The target is a bacterial pyruvate ferredoxin oxidoreductase, possibly a single domain of it: MKEIRIHGRGGQGSVVLAELIAMAAWNQGKFSQAFPYLGGGGERRGAPVQSFARISDKPIRLRCRVQTPDYVIVQDPALVELVDVTRGLKPNGLVLVNGAVVPAKLLNAGFRVYAVPASEMALKETGRGIPNTPMLGAFARVTGELSLDSVLAAVGQKFSGEIRRINEIAVTVGYNSAPGLGREGE

The starting design is a 92-residue minibinder: MIKKEQIEYIEDFFKALEKAGPKERIEIVYEYIEGNIPNFEDEIEEIKEDLDEGYITEEEANKRFEKKLEKIKKIFNEQLEEFLKAEEEKNQ

Co-folded model of the target and the binder:
């Protein structure tokens, strides 16, 4: 089982990102979950939010929030200073951050950390700075948990018309940017 | 590509729905969401909350669930067709 925790703010599409991860995993023959955090615990002002995904070879019976993630996605780099985004992250865990550079705080955390300028990519490709679909592409590339084809199929299941086409481009741009950010052992 | 186990899980879900009355259908959809049918979990949770709070009737809740189930059936039929085609190519 692989567990993903997503840190973001309202309006960044963190729930949609979790859903697309789960749909892409299903398209690859995995059982999956996606859900928002429904309890308190986030920062107040600035509306920090969390969303979760699980990927498994077997039906998932867990319904609790993800406390020990394998992967953490940070859609707003400012949250690195406000929230312990690495709390419970497993040894050899991976952090993917929206930003041009890895935040200094994470460089000394002992985890594998990658940055992708997802909001900038989204703004360029979609006209809106919502980072979720470039982050999805980058996540697929750096983790290897999802193929690009499975992610594009999930986008086609979730969106239609012009929104679908724009998000297919955004995902692909995010996916292709991840080799330039460096994945250890590649 | 989806696996036989996923198809069987979806079939069990629809069999459970066929046996259920209107009230039980909401609980069965909620249970199988945990069992990982691709969908919009917030939509189903919203329907359940609106029903429990009394904002919608059982009939209104069921209409919303039927619309959701039609989307799931479409995805399932497409995946079943792909699975059967792949099995046919293996047995060529």
């Amino acid at each position: 089982m692989k567990e993903i925790r997503i840190h973001g703010r309202g309006g960044q599409g963190s729930v949609v990102l979790a859903e697309l991860i789960a749909m892409a995993a299903w398209n690859q023959g995995k059982f999956s979950q996606a859900f928002p955090y429904l309890g308190g615990g986030g920062e107040r002002r600035g509306a920090p939010v969390q969303s979760f995904a699980r990927i498994s070879d077997k039906p998932i019976r867990l319904r609790c929030r993800v406390q020990t993630p394998d992967y953490v996605i940070v859609q707003d780099p400012a949250l690195v200073e406000l929230v312990d985004v690495t709390r419970g992250l497993k040894p050899n865990g991976l952090v993917l951050v929206n930003g041009a550079v890895v935040p200094a705080k994470l460089l000394n955390a002992g985890f594998r950390v990658y940055a992708v300028p997802a909001s900038e990519m989204a703004l360029k490709e979609t006209g809106r700075g919502i980072p979720n679909t470039p982050m999805l592409g980058a996540f697929a590339r750096v983790t290897g948990e999802l193929s690009l084809d499975s992610v594009l199929a999930a986008v086609g299941q979730k969106f239609s018309g012009e929104i679908r086409r724009i998000n297919e481009i955004a995902v692909t741009v995010g996916y292709n940017s991840a080799p330039g950010l460096g994945r250890e052992g590649e | 590509m989806i696996k036989k186990e996923q198809i069987e899980y979806i079939e069990d879900f629809f069999k459970a729905l066929e046996k259920a009355g209107p009230k039980e259908r909401i609980e069965i959809v909620y249970e199988y969401i945990e069992g990982n049918i691709p969908n919009f979990e917030d939509e189903i949770e919203e329907i359940k909350e609106d029903l429990d709070e009394g904002y919608i009737t059982e009939e209104e809740a069921n209409k919303r669930f039927e619309k959701k189930l039609e989307k799931i059936k479409k995805i399932f039929n497409e995946q079943l067709e792909e699975f059967l085609k792949a099995e046919e190519e293996k047995n060529q």

The target site spans a helix bearing Glu19, Met23 and Trp26, a strand from Phe31 to Pro36, and outlying residues including Arg63, Gln157 and Lys158. All structures and binding outcomes here are predictions from modelled interfaces, not measurements. Each variant mutates the running best binder, initially the starting design.

## Variant 1

What does Pro38Trp + Gln79Tyr do, given that loop residue Pro38 rests against target Met23 and Trp26, and Gln79 in helix 4 hydrogen-bonds to that tryptophan?

Predicted affinity falls. No reliable pose emerges, but the larger rings may crowd target Trp26.

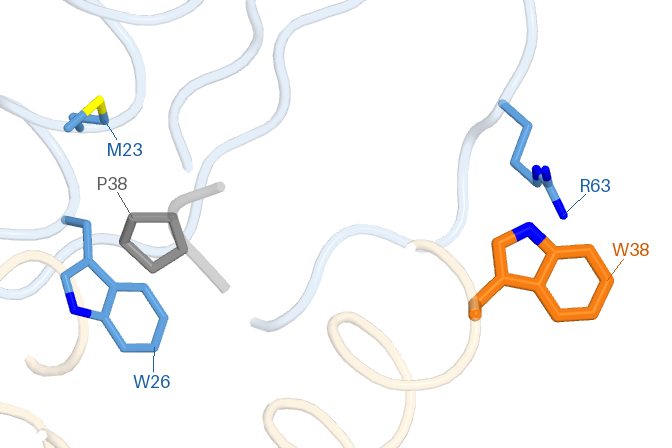
Pro38Trp is overlaid on the earlier pose, old side chain gray and new orange, with target Met23, Trp26 and Arg63 in blue. Dashes in these pictures mark polar contacts in a single prediction; the text follows the consensus of the predictions, so the two can differ.

## Variant 2

Gln6 in helix 1 hydrogen-bonds to the target backbone at Trp26 and Lys30, while Glu34 in helix 2 salt-bridges target Arg63. How does Gln6Asn + Glu34Asp fare?

It ranks lower, with its placement uncertain. Both side chains keep their chemistry but lose a carbon, so either may fall short of its partners.

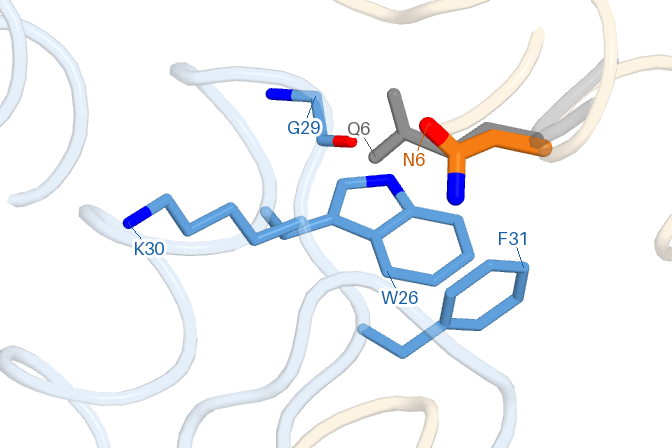
Gln6Asn appears with target Trp26, Gly29, Lys30 and Phe31.

## Variant 3

What follows from Lys3Leu + Pro38Val, which replaces loop residues touching target Gly29 and the Met23/Trp26 patch, respectively?

Computed binding goes down. The new contacts are unresolved; losing proline's rigidity may loosen its loop.

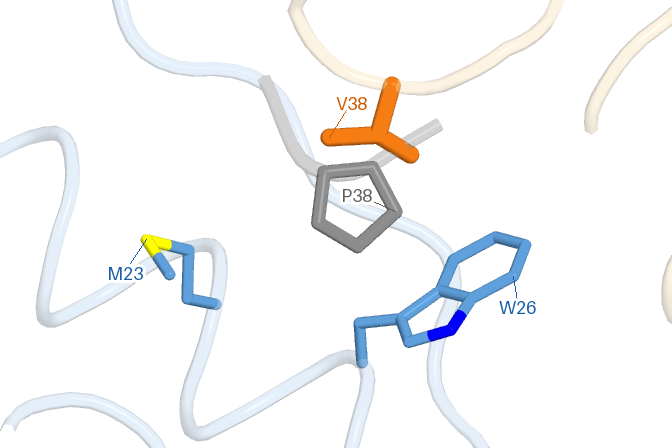
Pro38Val is overlaid on the earlier pose beside target Met23 and Trp26.

## Variant 4

How does Gln79Val alone perform, replacing a hydrogen-bond partner of target Trp26?

It underperforms in silico and yields no dependable pose. Valine's side chain cannot hydrogen-bond, and the earlier tyrosine has a different reach, so glutamine's polarity and shape may both matter.

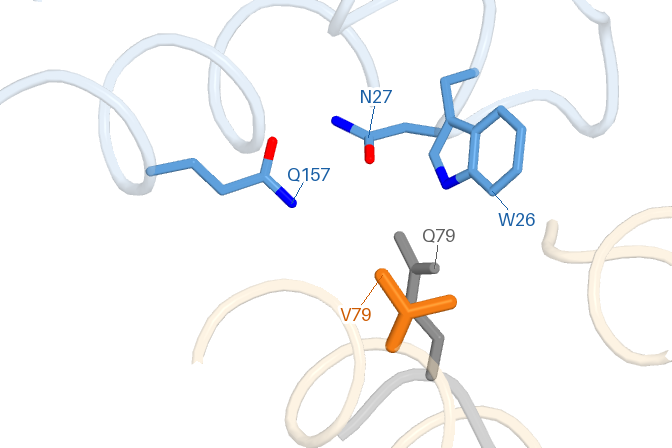
Gln79Val is shown with target Trp26, Asn27 and Gln157.

## Variant 5

Terminal Met1 shares a backbone hydrogen bond with target Asn27, and Glu5 in helix 1 grazes target Phe31. Where does Met1Ala + Glu5Tyr land?

It scores below the running best. The complex is too uncertain for contacts to explain why.

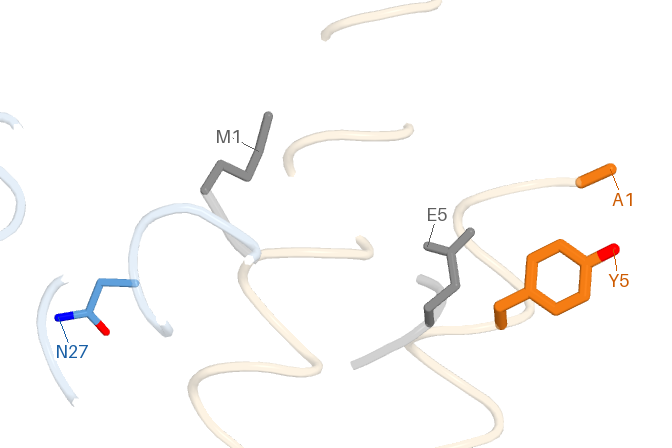
Met1Ala + Glu5Tyr is overlaid on the earlier pose with target Asn27.

## Variant 6

What happens when Gln6Phe + Glu34Ile puts hydrophobic residues where the binder meets the target's backbone and Arg63?

Predicted affinity falls, and no clear binding mode appears. Neither new side chain can make the original polar bonds, a plausible cost at either position.

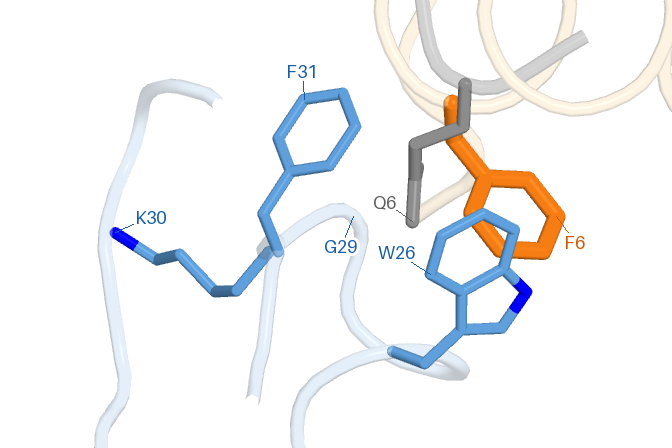
Gln6Phe is overlaid on the earlier pose among target Trp26, Gly29, Lys30 and Phe31.

## Variant 7

Met1 bonds to target Asn27, and Lys3 leans on target Gly29. What is the effect of Met1Gln + Lys3Ser?

Computed binding is about unchanged, and neither mutation is kept. Gln1 makes backbone hydrogen bonds to both target residues, while Ser3 only brushes the glycine. Reliance on backbone contacts may explain the tolerance.

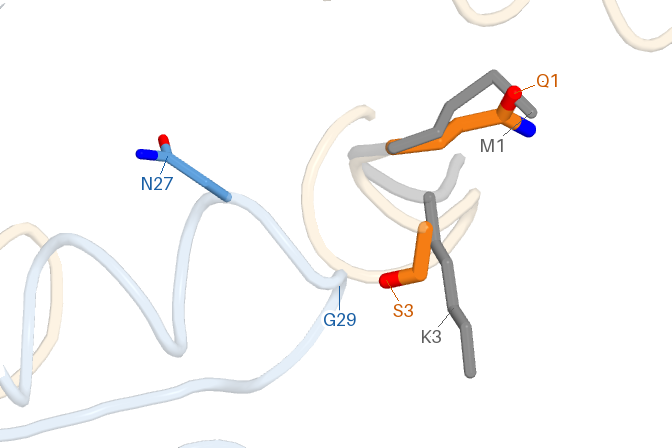
Met1Gln + Lys3Ser appears beside target Asn27 and Gly29.

## Variant 8

How does Glu5Ile + Glu34Arg compare, altering the light touch on target Phe31 and the salt bridge to target Arg63?

It ranks lower, without a trustworthy pose. Repulsion between the arginines is plausible, though Ile5 could also contribute.

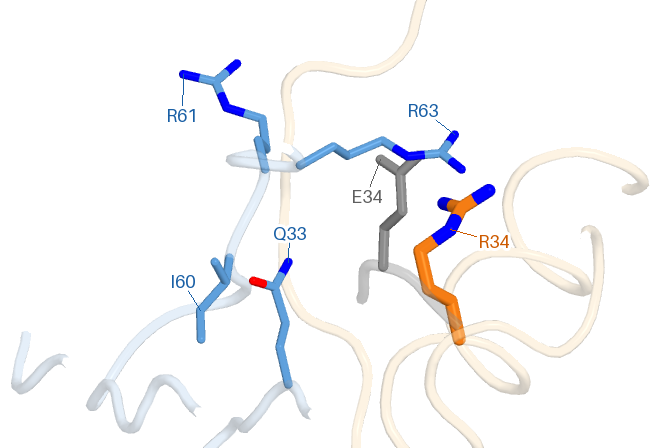
Glu34Arg is overlaid on the earlier pose near target Gln33, Ile60, Arg61 and Arg63.

## Variant 9

Lys3 touches target Gly29, whereas loop residue Phe40 has no steady target partner. What comes of Lys3His + Phe40Arg?

It scores about level, so the starting design stays. His3 preserves the contact, and Arg40 only skims target Glu19 and Lys158, suggesting little is gained or lost.

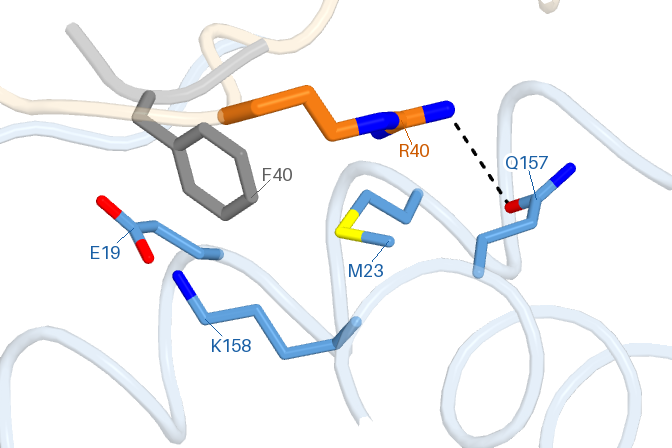
Phe40Arg is shown with target Glu19, Met23, Gln157 and Lys158.

## Variant 10

Loop residue Asn39 makes no lasting target contact. What does Asn39Phe do?

Predicted affinity rises sharply, making this the running best. Phe39 lies against target Met23, Trp26 and Gln157, probably burying nonpolar surface. Binder Phe40 and Glu41 also gain backbone hydrogen bonds to target Glu19.

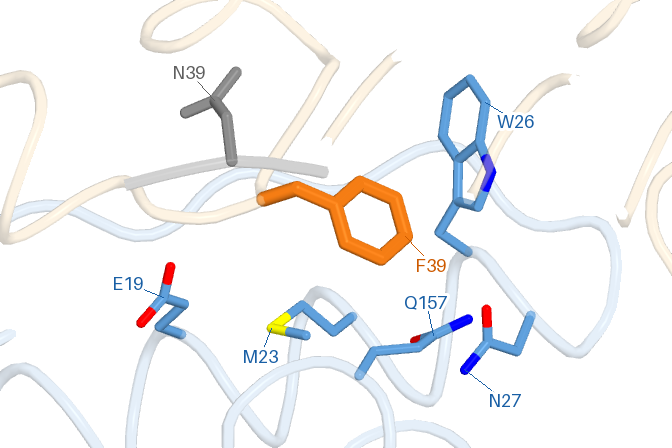
Asn39Phe appears with target Glu19, Met23, Trp26, Asn27 and Gln157.

## Variant 11

With Phe39 against target Met23, Trp26 and Gln157, how does Phe39Arg fare?

It scores far below the running best, so Phe39 stays. Its placement is unresolved, but the patch apparently favors a hydrophobic ring over either a small polar residue or a long charged one.

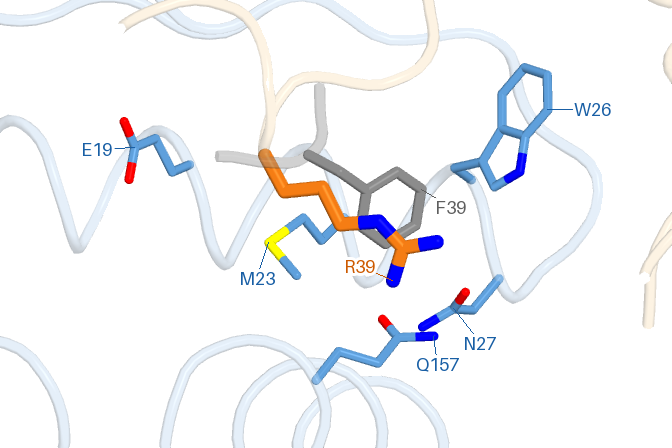
Phe39Arg appears with target Glu19, Met23, Trp26, Asn27 and Gln157.

## Variant 12

In helix 3, Glu41 contacts target Glu19 and Ala34, and Glu45 grazes target Leu38. What does Glu41Lys + Glu45Phe bring?

Computed binding goes up, and both mutations carry forward. Lys41 hydrogen-bonds to the backbone of target Ala34, while Phe45 finds no steady partner. Removing negative charge near target Glu19 may help, though neither mutation is tested alone.

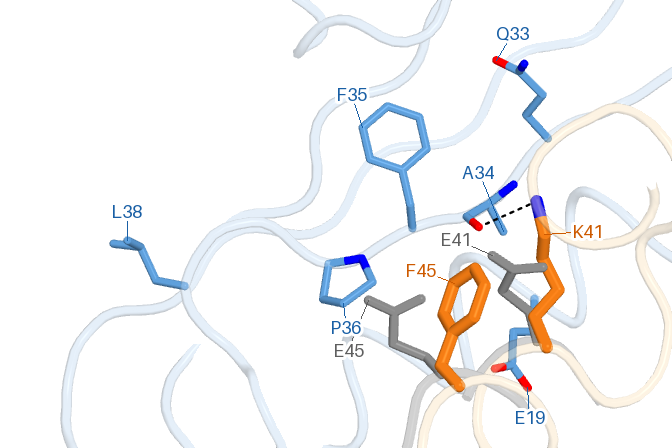
Glu41Lys + Glu45Phe is shown with target residues including Glu19, Ala34 and Leu38.

## Variant 13

Ile2 in the opening loop and Gln6 both rest on target Trp26, and Gln6 also bonds to the target backbone. Where does Ile2Gln + Gln6Ala rank?

It ranks far lower, with no reliable arrangement. Lost hydrophobic contact, lost hydrogen bonds or both could be responsible.

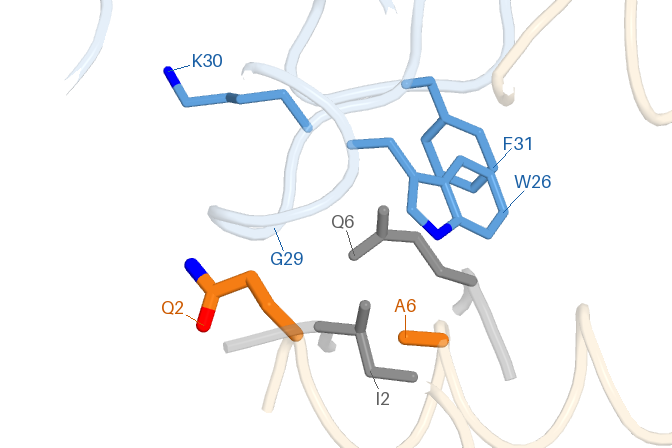
Ile2Gln + Gln6Ala is overlaid on the earlier pose with target Trp26, Gly29, Lys30 and Phe31.

## Variant 14

Lys41 bonds to target Ala34, while neighboring Asp42 salt-bridges target Lys158 but sits near the target's like-charged Glu19. How does Lys41Thr + Asp42Phe perform?

It outperforms the running best in silico and replaces it. Thr41 makes a backbone hydrogen bond to target Glu19, and Phe42 nestles among target Val15, Glu19, Ala34, Phe35 and Pro36. Binder Phe45 now reaches target Phe35. Added packing or the backbone bond may help, but the mutations' effects cannot be separated.

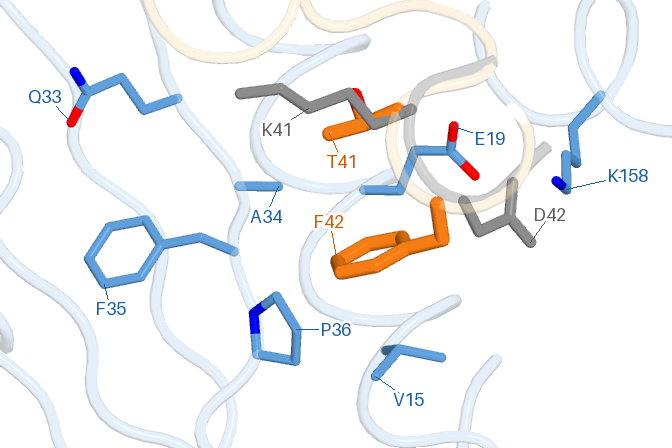
Lys41Thr + Asp42Phe appears with target residues including Val15, Glu19, Ala34, Phe35 and Lys158.

## Variant 15

What happens when Phe42Glu swaps the ring lying between target Val15 and Pro36 for an acid?

Predicted affinity holds roughly steady, and Phe42 is retained. Glu42 touches target Val15 and Val16, salt-bridges target Lys158 and makes a backbone hydrogen bond to target Glu19 despite their like charges. These contacts may offset the lost packing, so a ring seems optional here.

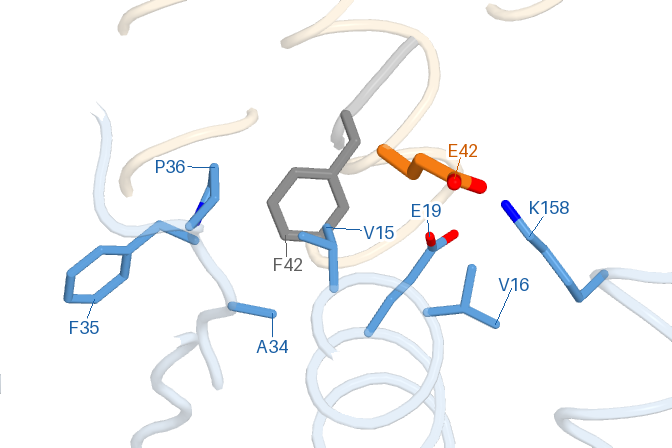
Phe42Glu is shown with target residues including Val15, Val16, Glu19 and Lys158.

## Variant 16

Glu43 in helix 3 pairs with target Lys158 near target Glu19, and Ile75 in helix 4 touches target Gln157. What results from Glu43Trp + Ile75Lys?

Computed binding goes down steeply. Trp43 has no stable target contact, Lys75 scarcely reaches target Gln157, and binder Phe40 and Thr41 lose their backbone bonds to target Glu19. Either mutation may unsettle this part of the interface.

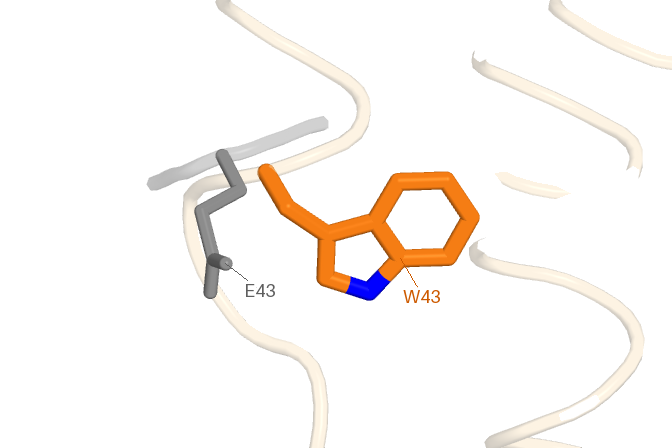
Glu43Trp is shown with the old binder overlaid on the new pose and no target residue close enough to draw.

## The best design

Variant 14 ranks highest, far above the start, and carries Asn39Phe + Glu41Thr + Asp42Phe + Glu45Phe: MIKKEQIEYIEDFFKALEKAGPKERIEIVYEYIEGNIPFFTFEIFEIKEDLDEGYITEEEANKRFEKKLEKIKKIFNEQLEEFLKAEEEKNQ

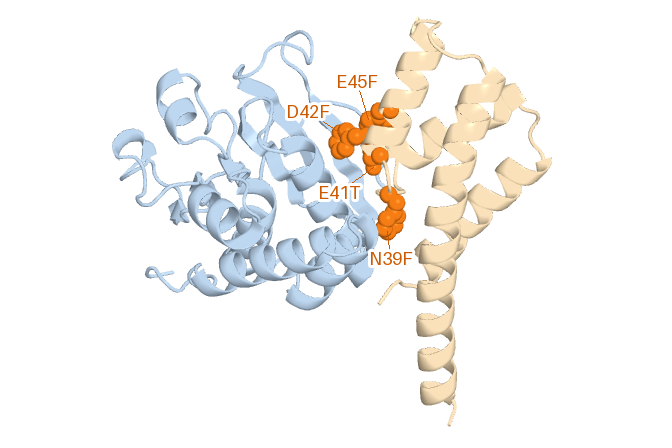
The final complex shows the target in pale blue, the binder in pale orange and side chains changed from the start as orange spheres.

The predictions most clearly favor surrounding target Trp26, with a hydrophobic ring at binder position 39 and a hydrogen-bonding glutamine at 79. Single mutations support both. Paired mutations suggest, less directly, keeping nonpolar Ile2, Pro38 and Ile75, the backbone-binding Gln6, and the acids Glu34 and Glu43 opposite target Arg63 and Lys158.

In binder helix 3, the favored combination has a nonacidic residue at 41 and phenylalanine at 45, while 42 accepts phenylalanine or glutamate. Binder positions 1, 3 and 40 tolerate some substitutions. The predictions disfavor arginine at 39, valine at 79, and combinations that shorten or remove the polar side chains at 6 and 34 or disturb the backbone bonds to target Glu19.